User: Polar groups on a protein surface are already well served by water, so a binder must replace the hydrogen bonds it displaces. How does an antibody Fv manage that on the largely polar site of a bacterial dinitrogenase iron-molybdenum cofactor biosynthesis domain-containing protein?

Target: MKIAVASQNRKEITGHTGMCRKFWIYSIENDAIAGKDMLELTKDQSFHETSPLEPSPLDHVQVLIAGGMGTGLARRLQRKNIQALITKQTSPDQAVEDFLNGTLKTEALEPHEHGHEHGHHHHD

Starting Fv: VH: QVQLQETGGGLVQPGASMKLSCKASGFDFTRSAIYWVRQRPGQGLEWVAWIKPGTGTTDYNDKVKGRATITRDTSSNTAYLQMSSLTSEDTAVYYCARMGTTVDYWGQGTTVTVSS VL: DIVLTQTPLTLPVSPGQRATISCRASQSLYEYGKDQLQWYQQKPGQPPKLLVYWASKLASGVPARFSGSGSGTDFTLTIHPVEPEDFATYFCQQSLNARYTFGGGTKLEIK

Modelled complex:
């Protein structure tokens, strides 16, 4: 099993996955981390720069973990049978361990409450 | 080799407390979660609590919340489940487990009997 | 809590036949790409043993005569052909969140 974690700075989980080009790829054997490698996408390979139908170097993973993700990207991953998870956890290693043992706290992909913002956020 | 072993079961009186131990070996205890699952005689399985030994983070089934405390000692790779105010409904085999995504490891269980 | 309802409670079968066990969840267990539903086997005096994860994936060392299927709220464990060592109790379990719940169990008995 392979698990990807978005990590643009290589230290923490990245909050904006569409622009992220650096992903830790964890190789999992018997629910233990057996390997950890950095996958670096080219600019043209980022989710922001590619269509939902294009192949990605990340297509071989079973799970992708990030700090934030748009619903469009989440649906793109779902169609490729990749489980998309959003977490407030900041450590890539710990997020993978928590996923494997079933305790990773995840955030919903749903939009914020619509009543929060009404008709004013710009000047004329 | 992954192993878990429960101890501390036995006969207890209603209203008493118990403390069960789960000694673990063969895996990274501090990066895992340890689950306590119980099984009443002739019945199904019920999750009781879990602990992440590295952070001390816990969660409890609502049926035992307020009566149960799960702790650990990372130097001895041991998790503990303490419960108070025991009733006959707490009579069960108590398992500790390392429950993963693709593989689980379970102890053999320890039996707690709350005499009526 | 997520309630898992198993049917039947007792399933008598003869060795060599097909056994079909159902599990219904009180809400969808599907989480973007995976169904968070497991199957366990338990023999008397033993702890549970994981058979199937993510509804349809066999755990390591589990014979191919076991198969899981279904999605969303309705799931099935199939054993074909049933072997003498398969007479046991089977539980479904959900992992949609860390507050795991289990089905009430199905006892597979020799007919």
């Amino acid at each position: 099993m392979k698990i990807a974690v978005a990590s643009q700075n290589r230290k923490e989980i990245t909050g904006h996955t569409g622009m992220c080009r650096k992903f830790w790829i964890y190789s999992i054997e018997n629910d233990a981390i057996a390997g950890k490698d950095m996958l670096e996408l080219t600019k043209d390979q980022s989710f922001h720069e590619t269509s939902p139908l294009e192949p990605s170097p990340l297509d071989h993973v079973q799970v992708l973990i990030a700090g934030g993700m748009g619903t469009g990207l989440a649906r793109r991953l779902q169609r490729k049978n990749i489980q998309a998870l959003i977490t407030k956890q900041t450590s890539p290693d710990q997020a993978v361990e928590d996923f494997l043992n079933g305790t990773l706290k995840t955030e919903a992909l749903e939009p914020h409450e619509h009543g929060h913002e009404h008709g004013h956020h710009h000047h004329d | 080799q992954v192993q878990l072993q429960e101890t501390g079961g036995g006969l207890v009186q209603p209203g008493a407390s118990m403390k069960l131990s789960c000694k673990a070996s063969g895996f990274d205890f501090t990066r895992s979660a340890i689950y306590w699952v119980r099984q009443r005689p002739g019945q199904g399985l019920e999750w009781v609590a879990w602990i992440k030994p590295g952070t001390g983070t816990t969660d409890y089934n609502d049926k035992v919340k307020g009566r149960a405390t799960i702790t650990r000692d990372t130097s001895s790779n041991t998790a503990y489940l303490q419960m108070s105010s025991l009733t006959s409904e707490d009579t069960a085999v108590y398992y500790c487990a390392r429950m993963g995504t693709t593989v689980d490891y379970w102890g053999q269980g320890t039996t707690v009997t709350v005499s009526s | 809590d997520i309630v898992l309802t198993q049917t039947p409670l007792t399933l008598p079968v003869s060795p060599g036949q097909r056994a079909t066990i159902s599990c219904r969840a009180s809400q969808s267990l599907y989480e973007y790409g995976k169904d968070q539903l497991q199957w366990y086997q338990q023999k008397p005096g033993q702890p549970p043993k994981l058979l199937v994860y993510w509804a349809s994936k066999l755990a390591s060392g589990v014979p191919a005569r076991f198969s899981g299927s279904g999605s969303g709220t309705d799931f099935t464990l199939t054993i074909h052909p049933v072997e003498p060592e398969d007479f046991a109790t089977y539980f479904c379990q959900q992992s949609l969140n860390a507050r795991y719940t289990f089905g009430g169990g199905t006892k597979l008995e020799i007919k």

Model: It has to match charges, backbone groups and nonpolar patches at once. All structures and binding changes here are computed, not measured. Numbering is sequential along each chain; H: and L: mark the antibody's heavy and light chains, and unprefixed residues belong to the target.

User: The first round is H:R31K/H:G100N/H:T101I. In CDR-H1, H:Arg31 pairs with Asp93 and rests against Glu97. In CDR-H3, H:Gly100 grazes Asp31 and Leu100, while H:Thr101 hydrogen-bonds to both.

Model: Predicted binding is greatly reduced, and the starting design remains the parent sequence. No reliable pose emerges. Isoleucine cannot replace threonine's hydroxyl bond, but any of the three mutations could be responsible.

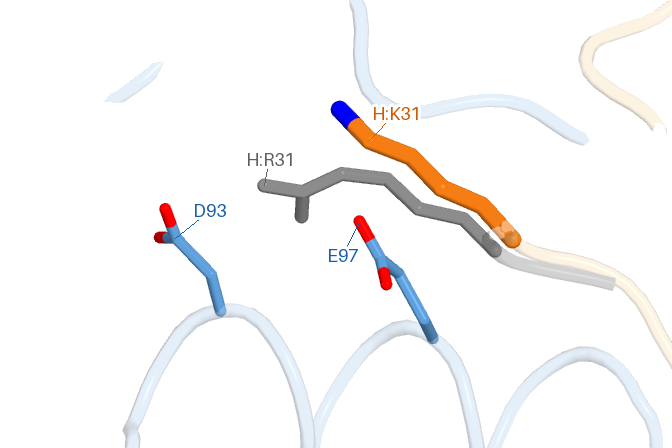
H:R31K beside Asp93 and Glu97, with the old side chain gray, the new one orange and target residues blue. Throughout, dashed lines are the polar contacts of just the one model drawn; the description keeps to bonds found in a majority of the models.

User: What about H:K52Y? This CDR-H2 lysine forms a salt bridge with Asp98 and lies against Thr103.

Model: That sharply reduces predicted binding, leaving no trustworthy pose. Neutral, bulky tyrosine probably makes a poor substitute for a positive charge beside the helix's aspartate.

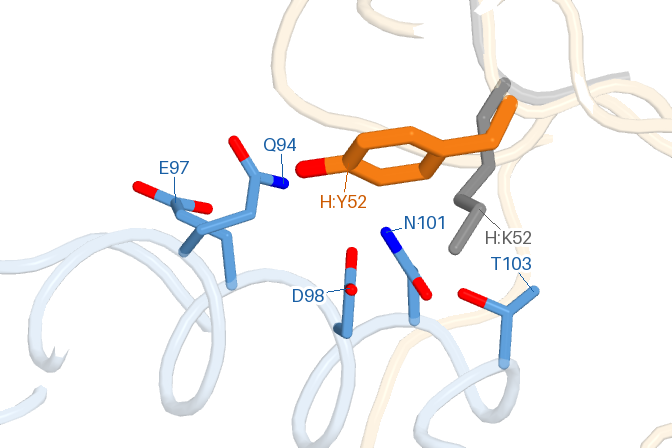
H:K52Y overlaid near Glu97, Asp98 and Thr103.

User: And H:Y35L? H:Tyr35, in CDR-H1, hydrogen-bonds to the backbone of Asn101.

Model: Predicted binding is much reduced, and the complex cannot be placed with confidence. Leucine is shorter and has no hydroxyl, so it likely leaves that backbone unpartnered.

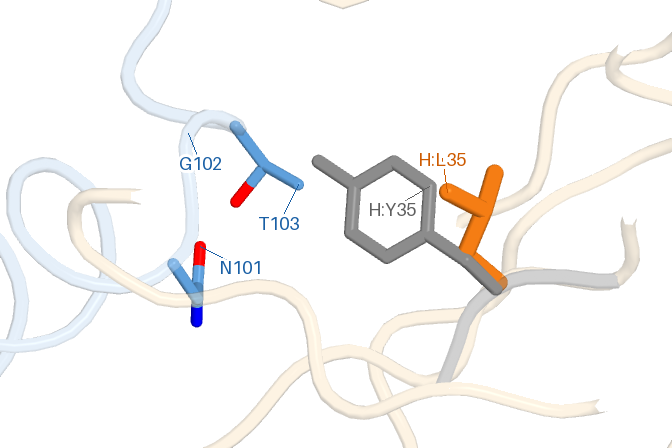
H:Y35L overlaid near Asn101, Gly102 and Thr103.

User: Next comes H:G100K/L:E31Q/L:S95R. H:Gly100 hardly meets the target, L:Glu31 in CDR-L1 brushes Gln83 and Thr106, and L:Ser95 in CDR-L3 has no lasting contact.

Model: Predicted binding is improved, making this the parent sequence. H:Lys100 lies against Asp31 and Leu100 and hydrogen-bonds to Asn101 and the Asp31 backbone. L:Gln31 covers Leu85 and bonds to Thr106, while L:Arg95 only skims Gly102. Elsewhere, H:Asp59 gains a salt bridge with Lys105, and H:Arg98 loses its bond to Asp31. A neutral amide may suit nonpolar Leu85 better than a carboxylate, though this round cannot apportion credit.

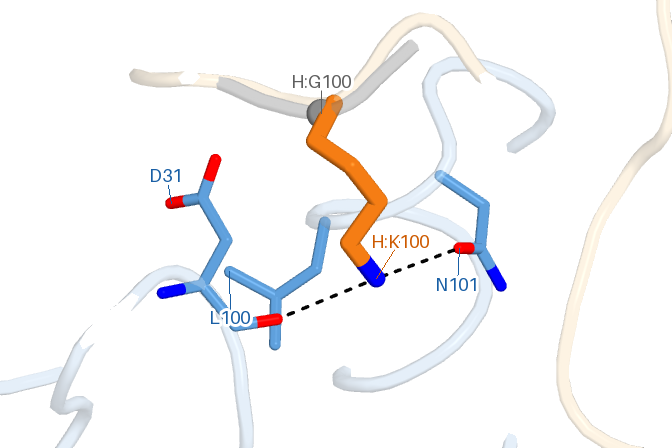
H:G100K with Asp31, Leu100 and Asn101.

User: What if H:K100G restores the glycine, removing that lysine's contacts with Asp31, Leu100 and Asn101?

Model: Predicted binding is improved, and the parent sequence takes glycine back. H:Gly100 makes only glancing contact, so the lysine's bonds may not have repaid the cost of confining a long, charged side chain. The gain over the start therefore rests on one or both light-chain mutations.

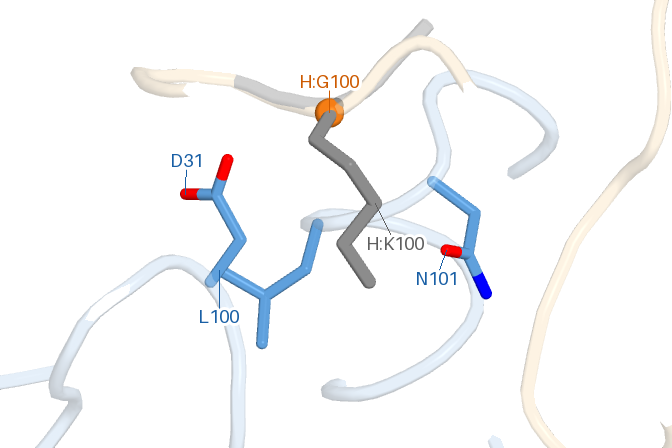
H:K100G with Asp31, Leu100 and Asn101.

User: Consider H:K52T/H:T101N/L:Q31T. H:Lys52 pairs with Asp98, H:Thr101 bonds to Asp31 and Leu100, and L:Gln31 meets Leu85 and Thr106.

Model: Here predicted binding is reduced, so the parent sequence stands. H:Thr52 still touches Thr103 but has no salt bridge, and L:Thr31 merely brushes Gln83. H:Asn101 keeps the main-chain bonds and turns its side chain to Phe99. The losses at the two shortened side chains plausibly outweigh that new contact.

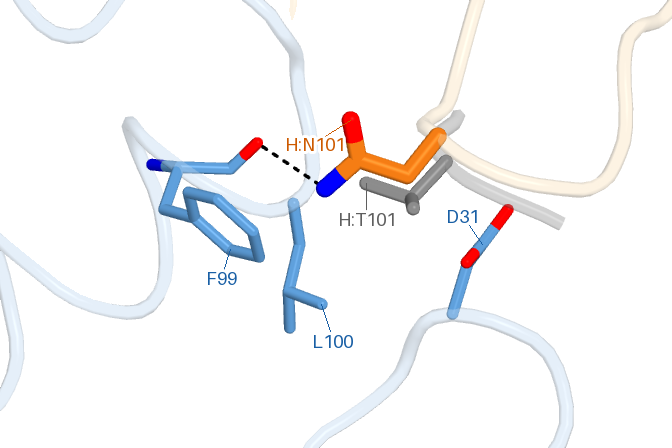
H:T101N with Asp31, Phe99 and Leu100.

User: How does H:Y35R/H:K52E/L:R99L fare? H:Tyr35 now bonds to the backbones of Asn101 and Gly102, H:Lys52 pairs with Asp98, and L:Arg99 in CDR-L3 grazes Lys105.

Model: Predicted binding is heavily reduced, with no dependable pose. Glutamate facing Asp98 would turn attraction into repulsion, although the tyrosine's removal may matter as much.

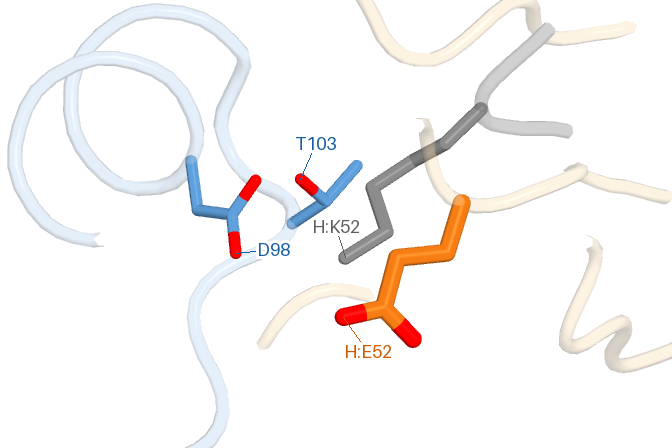
H:K52E overlaid near Asp98 and Thr103.

User: Take H:W50N/H:R98Y/H:V103Y. H:Trp50 in CDR-H2 rests on Thr103. In CDR-H3, H:Arg98 skims Asp31 and Asn101, and the H:Val103 backbone bonds to Asp31.

Model: The result is a large reduction in predicted binding, and the pose is uncertain. Losing tryptophan's broad face or the positive charge near Asp31 could explain it, but neither is tested alone.

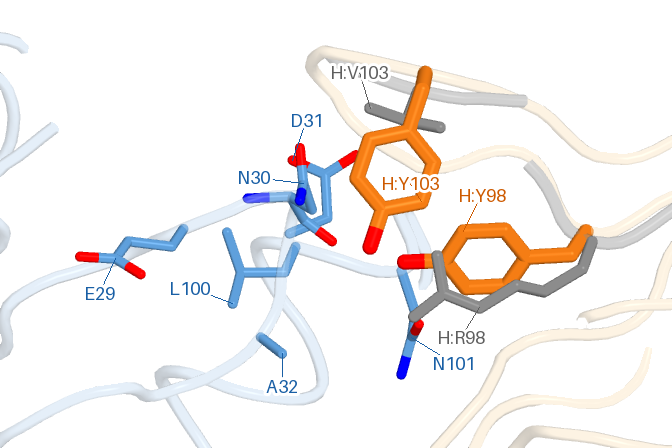
H:V103Y and H:R98Y overlaid near Asn30, Asp31 and Asn101.

User: What of H:T101N/L:Y30F/L:N97L? H:Thr101 bonds to Asp31 and Leu100, L:Tyr30 in CDR-L1 leans on Gln78, and L:Asn97 in CDR-L3 bonds to Thr106's backbone and side chain.

Model: Predicted binding is strongly reduced, and no convincing complex forms. H:T101N appeared earlier with the pose intact, so suspicion falls on the light chain, particularly a leucine unable to replace asparagine's bonds.

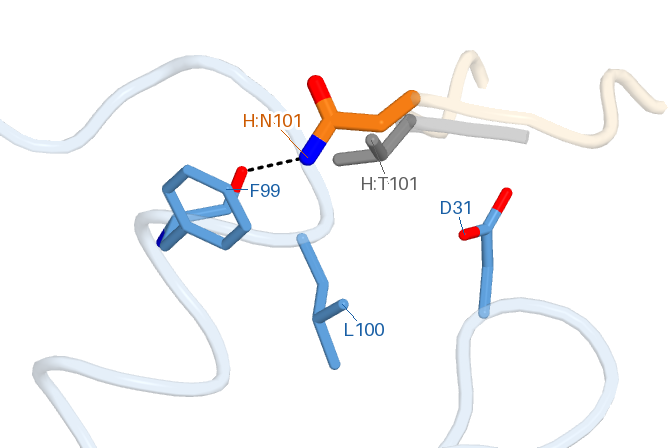
H:T101N with Asp31, Phe99 and Leu100.

User: L:Y32F removes one hydroxyl from CDR-L1. L:Tyr32 sits against Ala84 and Leu109 and shares a backbone hydrogen bond with Ala84.

Model: Predicted binding is greatly reduced. The Fv adopts a different pose, with L:Phe32 against Glu29 and Ala34. Phenylalanine could in principle make all the old contacts, so they do not explain the shift.

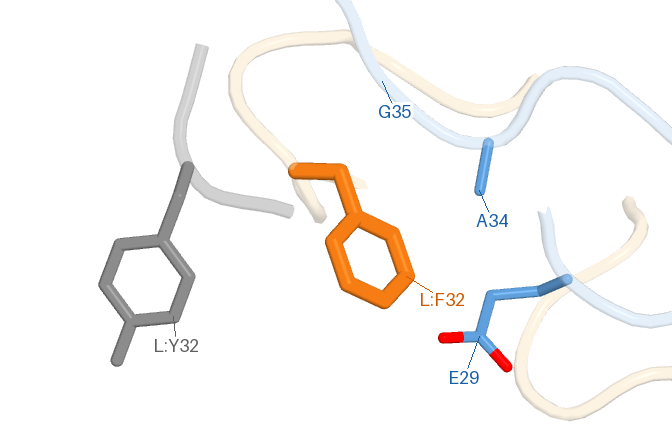
L:Y32F in an overlay with Glu29, Ala34 and Gly35.

User: And H:D59W, at the CDR-H2 aspartate that pairs with Lys105?

Model: It leaves predicted binding much reduced. H:Trp59 lies against Lys105, L:Ala98 loses touch with that lysine, and H:Arg98 regains a bond to Asp31's backbone. Ring contact apparently cannot stand in for the opposite charge.

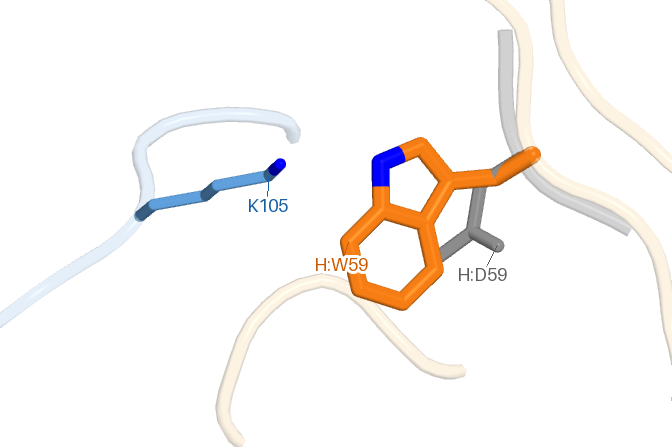
H:D59W beside Lys105.

User: Now H:R31K/H:T101M/H:V103W. H:Arg31 currently pairs with Glu97 and bonds to Asn101 through its backbone. H:Thr101 bonds to Asp31 and Leu100, and H:Val103's backbone to Asp31.

Model: Predicted binding is improved, and all three enter the parent sequence. Their main-chain bonds persist, though H:Lys31 touches Glu97 without a salt bridge. H:Met101 gives up the hydroxyl bond and reaches Met1 and Phe99. H:Trp103 covers Asn30 and Asp31 and bonds to Asn30's backbone, while H:Arg98 gains a salt bridge with Asp31. Added packing around preserved backbone bonds is the likely benefit, though no mutation is isolated. Evidently the threonine hydroxyl is dispensable in this combination.

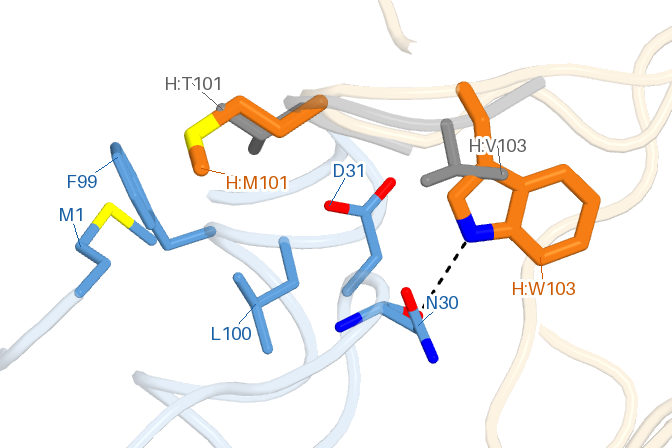
H:T101M and H:V103W with Met1, Asn30, Asp31, Phe99 and Leu100.

User: What follows from H:R98Y/L:Q36H/L:A98G? H:Arg98 has that Asp31 salt bridge, L:Gln36 in CDR-L1 brushes Gln83, and L:Ala98 in CDR-L3 nestles against Thr103 and Lys105.

Model: Predicted binding is sharply reduced, without a credible pose. Tyrosine removes the charge pair, while glycine removes a methyl group and may loosen the loop; either could contribute.

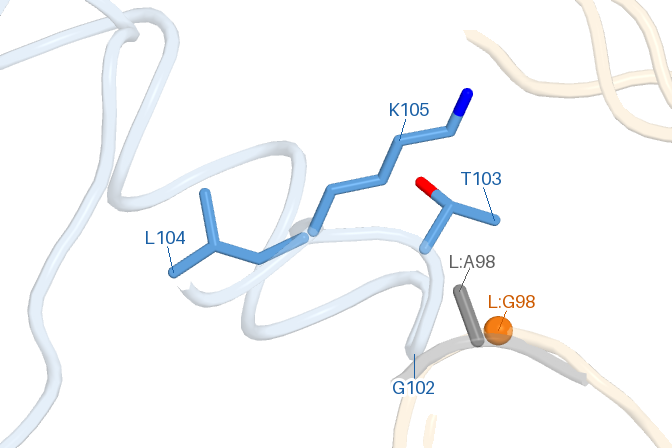
L:A98G near Gly102, Thr103, Leu104 and Lys105.

User: Suppose we combine H:K52Y/H:T55R/H:G100K. H:Lys52 pairs with Asp98, H:Thr55 in CDR-H2 grazes Gln94, and H:Gly100 skims Asp31 and Leu100.

Model: Predicted binding is far reduced. H:Tyr52 and H:Arg55 both bond to Gln94, the arginine takes over the Asp98 salt bridge, and H:Lys100 bonds to Asn101. However, H:Arg98 loses its Asp31 pairing and H:Trp103 leaves Asn30. The new contacts seem to come at CDR-H3's expense, and both H:Tyr52 and H:Lys100 were unfavorable when compared singly.

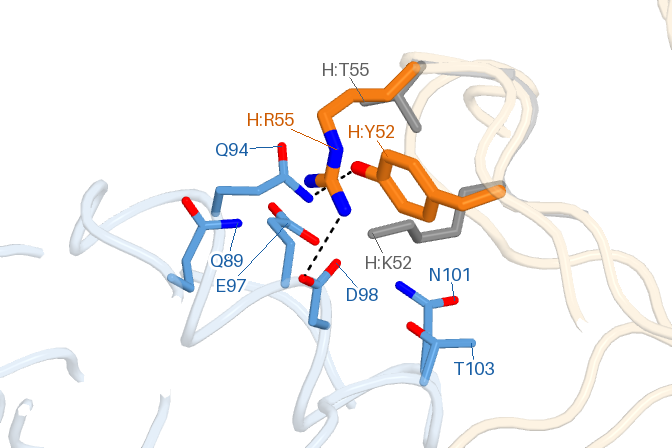
H:K52Y and H:T55R with Gln94, Asp98 and Asn101.

User: How about H:T55R/H:M99I/L:D35L? H:Thr55 grazes Gln94, H:Met99 in CDR-H3 brushes Leu100 and Asn101, and L:Asp35 in CDR-L1 has no stable contact.

Model: Predicted binding is reduced, and the parent sequence is retained. H:Arg55 bonds to Gln94, H:Ile99 just reaches Asn101, and L:Leu35 stays clear of the target. These contacts offer no clear explanation.

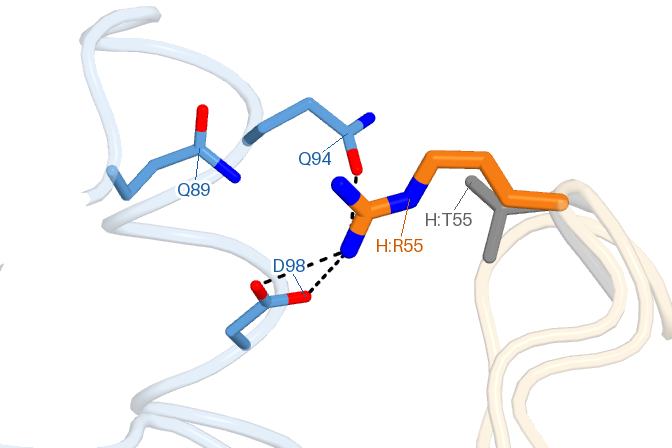
H:T55R with Gln89, Gln94 and Asp98.

User: Which design comes out best overall?

Model: The one carrying H:R31K/H:T101M/H:V103W/L:E31Q/L:S95R. Its predicted binding is greatly improved over the start, with moderate confidence in the modelled interface.

Final Fv: VH: QVQLQETGGGLVQPGASMKLSCKASGFDFTKSAIYWVRQRPGQGLEWVAWIKPGTGTTDYNDKVKGRATITRDTSSNTAYLQMSSLTSEDTAVYYCARMGMTWDYWGQGTTVTVSS VL: DIVLTQTPLTLPVSPGQRATISCRASQSLYQYGKDQLQWYQQKPGQPPKLLVYWASKLASGVPARFSGSGSGTDFTLTIHPVEPEDFATYFCQQRLNARYTFGGGTKLEIK

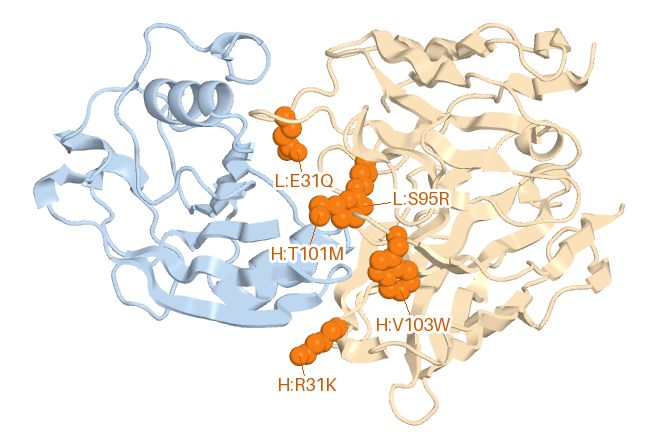
The final complex, with the target pale blue, the binder pale orange and side chains that differ from the start as orange spheres.

User: So what does this target want from a binder?

Model: The predictions favor matched charges: H:Lys52 against Asp98, H:Asp59 against Lys105 and, on less direct evidence, H:Arg98 against Asp31. They also favor tyrosine at H:35, bonding to Asn101's backbone, and at L:32, beside Ala84 and Leu109.

In CDR-H3, they favor glycine at H:100 and preserved main-chain bonds to Asp31 and Leu100, with a flexible nonpolar side chain at H:101 and a large hydrogen-bonding aromatic at H:103. Amides at L:31 and L:97 suit Thr106, while H:Trp50 and L:Ala98 cover Thr103, although these last six positions change only in combination.

They argue against trading the charge pairs for aromatic bulk, stripping the hydroxyl from either of those tyrosines, or adding long side chains merely to collect more contacts.